# Reshaping a minibinder against a Paenibacillus gp18-domain protein

The starting design is a 76-residue minibinder that rests two helices against the strands and loops of its target, a cyanophage baseplate Pam3 plug gp18 domain-containing protein from Paenibacillus. Every structure and binding effect here is computed, not measured.

Target sequence, possibly a single domain: MYRLNINKAAVPYRFEVVIANVRYQWEIRYNDMFDFFTVDLSTGGEVLVVGEPLVYGSSLFQSMGDERFPRFTITPLDQSGIVETVTWGTLQETVFLEVEP

Starting binder: MSEEEIEEIVRKVIKALLEDVPNALKLKDKEKARKQFLKNVEVALVQKGLLSREQAEKALKKYSYEDLEKIKKEVQ

Co-folded model of the target and the binder:
């Protein structure tokens, strides 16, 4: 198991991630009215998803059915199981993006 | 809470998110765009404790892509 690190203090920002030899462009955003984060995902200049929310225990991109999406599972989890929400206060504190091939 | 109160809350959140993310409905596949946007609305409603997940899911399933586009025009 591996963690995808983000800098929540820098949102909104873009970064690249290589997953299974595919280069993805991520843009992470934070909605301060409703206290949740989203990810926009692109590859090769094509937008794959806009506004994928980070939801505790829910794997990202799973409902897309498109082979171009990452094949790895990426899930916001607290391994201690104490806090089961993704908020400003929990992300990168107790809740991390867990990557599982 | 009445269904009218639920509808008012839901429409306010939809408007707020459409103002915040103007590109939210611009995917090629309208049905995917609808589902993705409504997933954000559901998260917003639940995260702020405005509705239970069950209430949010029920209230949101009736919104078509065209309904969302009409609301988007109202916030321009």

On the binder's first helix, Val13, Ala16 and Leu17 gather around target Phe34, a loop residue. The second helix runs from target Val49 and Glu52 past Phe36 to that same phenylalanine. Each mutant is built on, and compared with, the best design so far: the incumbent.

## Ala16Ile + Lys32Tyr

Binder Ala16 touches target Met33 and Phe34, while Lys32, on the second helix, has no steady partner. Swapped in, the replacements leave predicted binding about the same, and neither is kept. Tyr32 reaches target Phe69, but binder Leu17 and Asn40 lose target Phe36, perhaps cancelling any gain.

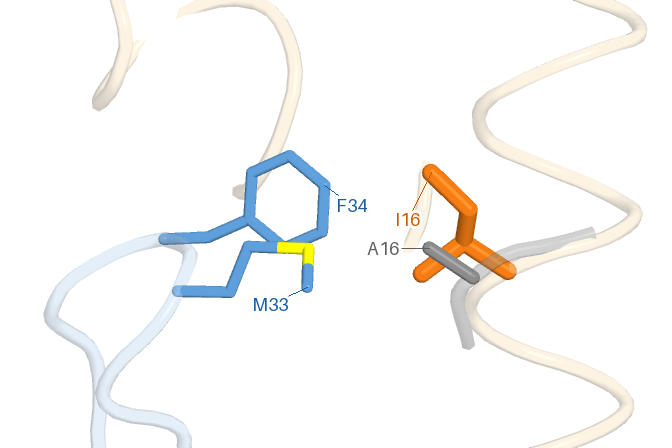
Ala16Ile, with the old side chain gray, the new one orange, and target Met33 and Phe34 blue. These views use one predicted model apiece and draw its polar contacts as dashes; the description keeps to bonds found in a majority of the models.

## Asn23Asp + Asn40Met

Binder loop residue Asn23 grazes target Val50; second-helix Asn40 touches target Phe36 and hydrogen-bonds to the Gly51 backbone. The predicted outcome is an improvement, making this the incumbent. Asp23 stays peripheral, while Met40 lies across target Phe36, Thr38 and Gly51. A flexible, nonpolar chain plausibly suits this patch, though neither replacement is tested alone.

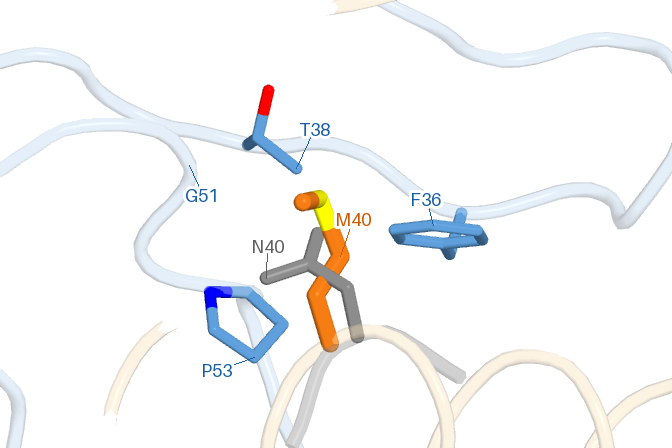
Asn40Met beside target Phe36, Thr38, Gly51 and Pro53.

## Gln36Asp + Lys48Gln

On the binder's second helix, Gln36 touches target Val49 and hydrogen-bonds to Glu52, while Lys48 leans on target Phe34. The computed effect on binding is strongly unfavorable. Gln48 keeps its partner, but Asp36 hardly reaches the target, and binder Lys39 loses its salt bridge to target Glu52. Repulsion between aspartate and that glutamate may contribute.

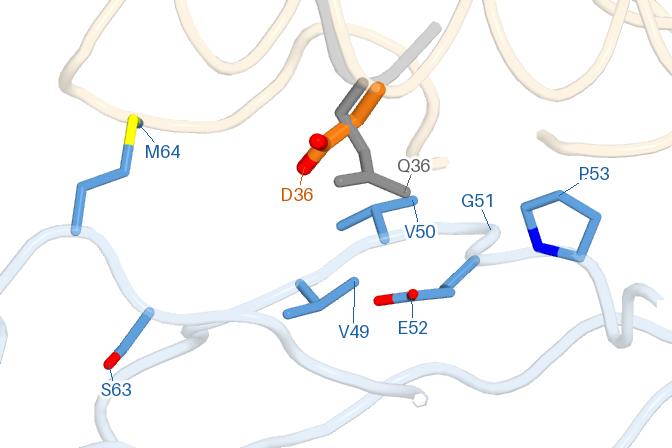
Gln36Asp near target Val49, Val50 and Glu52.

## Val13Ala + Lys48Glu

Binder Val13 and Lys48 both press against target Phe34. This mutant is expected to bind worse. Glu48 still meets the ring, but Ala13 only skims it. Thinner packing, the charge reversal, or both could be responsible.

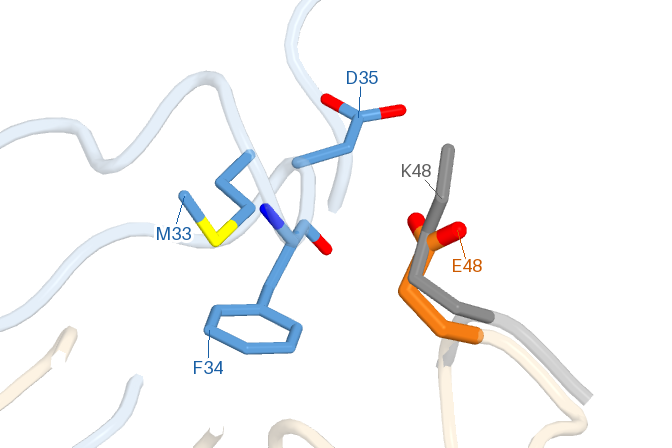
Lys48Glu beside target Met33, Phe34 and Asp35.

## Gln36Asn + Lys39Arg

Binder Gln36 and Lys39, a helical turn apart, share target Glu52. Replacing them makes little difference to modelled binding, so the incumbent stays. Asn36 hydrogen-bonds to the backbone of target Val50 and Gly51, while Arg39 keeps the salt bridge and bonds to target Ser58. The two polar arrangements seem interchangeable.

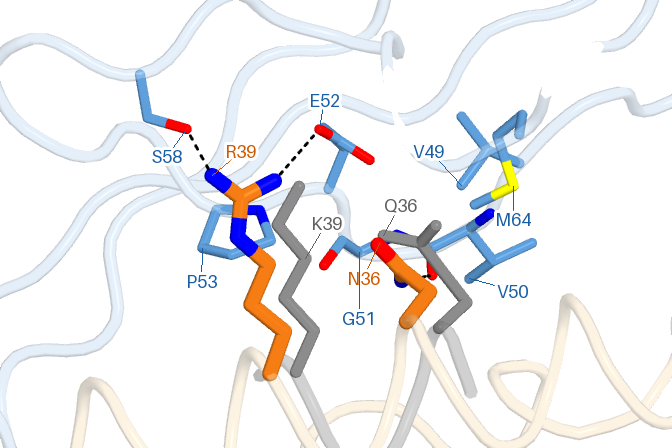
Gln36Asn + Lys39Arg with target Val50, Gly51, Glu52 and Ser58.

## Val13Leu + Leu27Trp

Binder Val13 contacts target Phe34, and loop residue Leu27 brushes the target strand from Val47 to Val50. The result is a large loss in predicted binding. Trp27 gains packing on target Val49, Val50 and Met64, but binder Leu17 and Ala44 lose target Phe34, and binder Val43 loses target Phe36. The added bulk may unseat the helices.

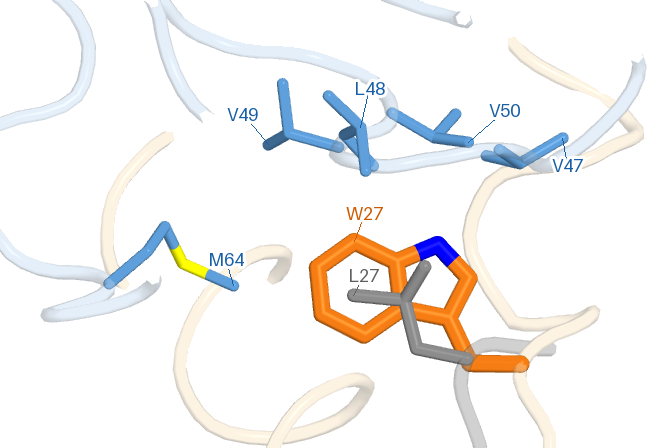
Leu27Trp with target Val47 through Val50 and Met64.

## Gln36Trp + Gln47Met

Binder Gln36 meets target Val49 and Glu52; farther along the helix, Gln47 hydrogen-bonds to the backbone of target Asp35 and Val86. The prediction is unfavorable. Trp36 adds target Ser63 and Phe69, while Met47 rests on target Thr85. Methionine cannot reproduce the amide's hydrogen bonds, which may outweigh the extra packing.

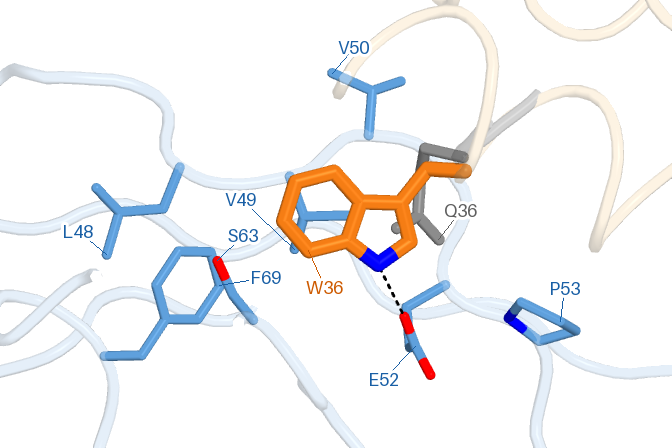
Gln36Trp among target Val49, Glu52, Ser63 and Phe69.

## Ala44Gly + Lys48Arg

Second-helix Ala44 sits against target Phe34 and Phe36, with binder Lys48 also on the former ring. This mutant is predicted to bind about equally and is set aside. Gly44 gives up most of that packing, while Arg48 bonds to the backbone of target Asp32 and Met33, possibly compensating.

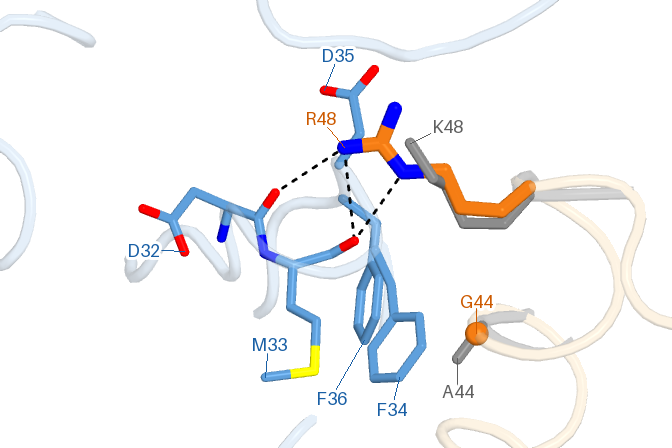
Ala44Gly + Lys48Arg beside target Asp32 through Phe36.

## Leu27Ala + Met40Ile

Binder Leu27 skims the strand around target Val49, and Met40 covers target Phe36, Thr38 and Gly51. Placed in the incumbent, these replacements sharply impair predicted binding. Ala27 loses steady contact, and Ile40 misses target Thr38. Shorter reach at either position could explain the drop.

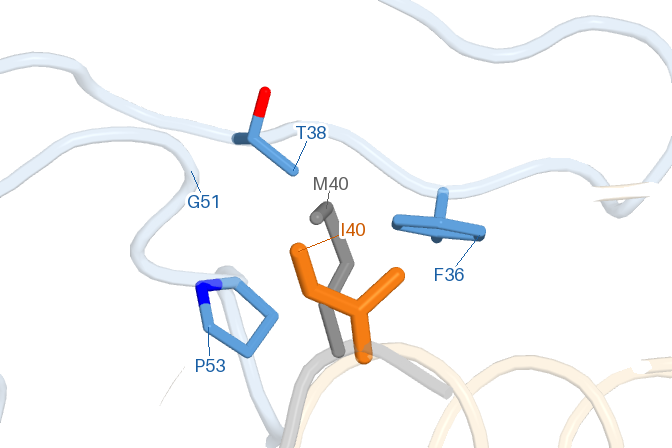
Met40Ile with target Phe36, Thr38, Gly51 and Pro53.

## Lys39Met + Met40Leu

Binder Lys39 pairs with target Glu52 and touches Pro53, while neighboring Met40 covers the target's Phe36 patch. The modelled outcome is a large loss. Uncharged Met39 cannot form the salt bridge, and Leu40 trades target Thr38 and Gly51 for Pro53. Binder Asp23 also sits close to target Asp40, so repulsion may add to the cost.

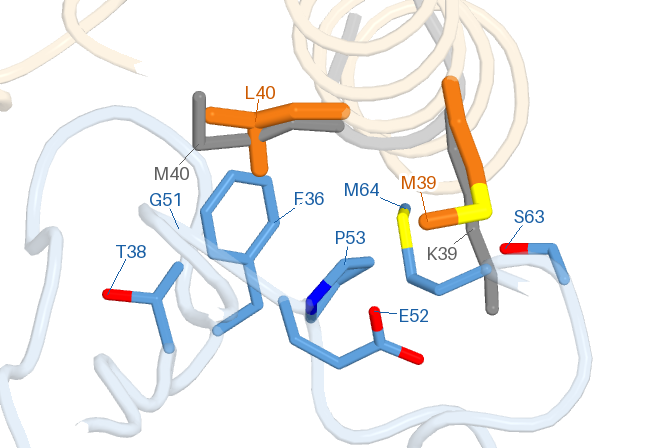
Lys39Met + Met40Leu near target Phe36, Thr38, Glu52 and Pro53.

## Lys32Arg + Gln36Asp

Binder Lys32 grazes target Asp66, and Gln36 engages target Val49 and Glu52. The effect on binding is computed to be unfavorable. Arg32 finds target Phe69 and the Gln62 backbone, but binder Lys39 again loses its salt bridge. That repetition suggests Asp36 disturbs the pairing.

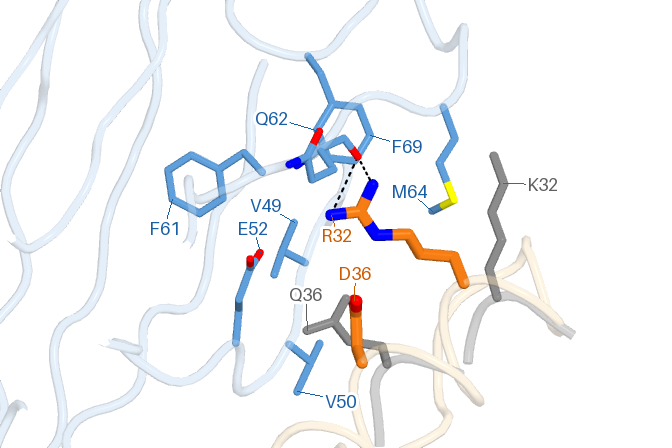
Lys32Arg + Gln36Asp with target Val49, Glu52, Gln62 and Phe69.

## Ile9Thr + Lys48Gln

First-helix Ile9 has no steady target contact; binder Lys48 lies against target Phe34. This mutant is expected to bind worse. Thr9 stays off the interface, and Gln48 keeps the ring contact while adding a backbone hydrogen bond. The contacts do not explain the loss.

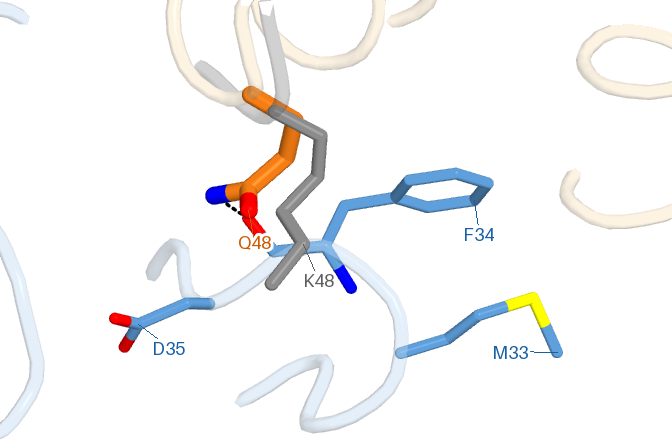
Lys48Gln beside target Met33, Phe34 and Asp35.

## Met40Leu + Gln47Tyr

Binder Met40 covers the target's Phe36 patch, and Gln47 holds the backbone of target Asp35 and Val86. Together, the replacements greatly weaken predicted binding. Tyr47 exchanges those hydrogen bonds for contact with target Phe36. Leu40 keeps target Thr38 this time but again misses Gly51. Either change could be costly.

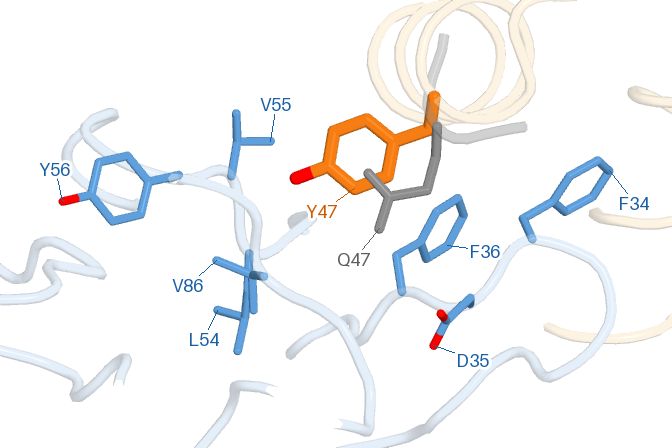
Gln47Tyr among target Asp35, Phe36 and Val86.

## Asp20Glu + Leu27Ala

First-helix Asp20 hydrogen-bonds to target Asn31, and binder Leu27 brushes the target's Val49 strand. The predicted outcome is a loss. Glu20 keeps the charge but not the bond, perhaps because it is too long, and Ala27 again falls out of contact.

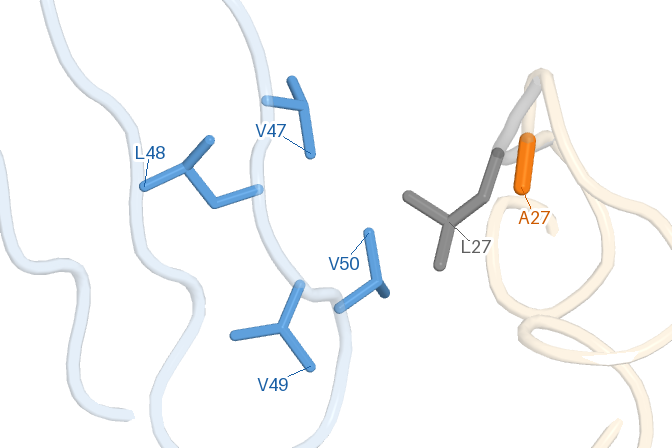
Leu27Ala opposite target Val47 through Val50.

## Met1Gln + Gln36Thr

The binder's terminal Met1 has no steady partner, while Gln36 meets target Val49 and Glu52. The prediction is favorable, and this mutant becomes the incumbent. Gln1 stays off the interface. Thr36 drops the hydrogen bond but keeps target Val49, where binder Leu27 now settles too. A compact, neutral side chain may let the loop approach, although its effect is not isolated.

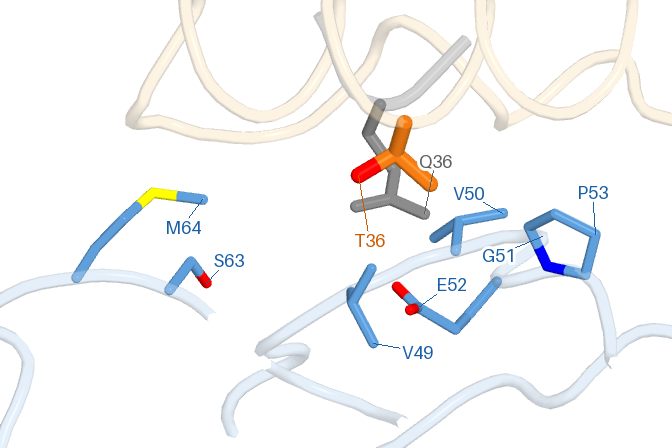
Gln36Thr near target Val49, Gly51 and Glu52.

## Lys32Ile + Val43Thr

In the new incumbent, binder Lys32 lies on target Val49 and Phe69, and second-helix Val43 on target Phe36 and Pro53. This mutant is predicted to bind better and takes over. Both positions keep their partners, with Ile32 adding target Met64 and Thr43 adding target Val55. Isoleucine plausibly suits its oily surroundings, but either replacement could supply the gain.

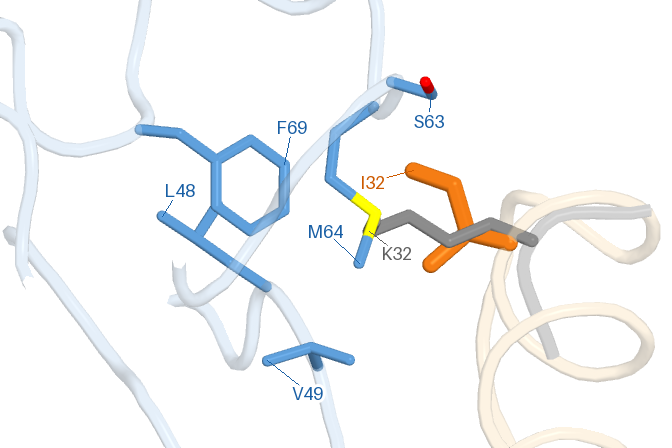
Lys32Ile among target Val49, Met64 and Phe69.

## Met1Gln + Asn23Asp + Lys32Ile + Gln36Thr + Asn40Met + Val43Thr

The best design carries these six replacements. Its interface is confidently modelled, and its predicted binding is far better than the starting design's.

Final binder: QSEEEIEEIVRKVIKALLEDVPDALKLKDKEIARKTFLKMVETALVQKGLLSREQAEKALKKYSYEDLEKIKKEVQ

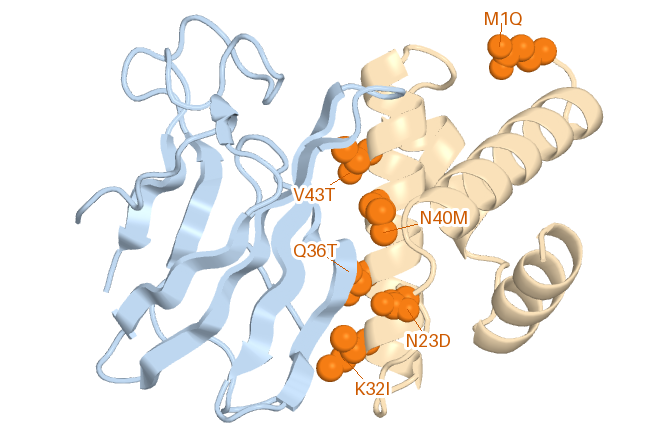
The final complex, with the target pale blue, the binder pale orange, and side chains that differ from the start as orange spheres.

## What this target wants

The predictions favor close packing around target Phe34 and Phe36, supplied by binder Val13, Ala16, Leu17, Met40, Thr43, Ala44 and Lys48. Methionine's long, unbranched chain appears preferable at position 40, as does a positive residue at 48. Around target Val49, they favor nonpolar binder Leu27 and Ile32 beside a compact, neutral Thr36.

Polar links persist in every incumbent: binder Asp20 to target Asn31, binder Lys39 to target Glu52, and binder Gln47 to the target backbone.

Because replacements come in pairs, the warnings are inferences. In the binder, the predictions discourage aspartate at 36, leucine or isoleucine at 40, shrinking or enlarging 13 and 27, and trading those polar links for extra packing.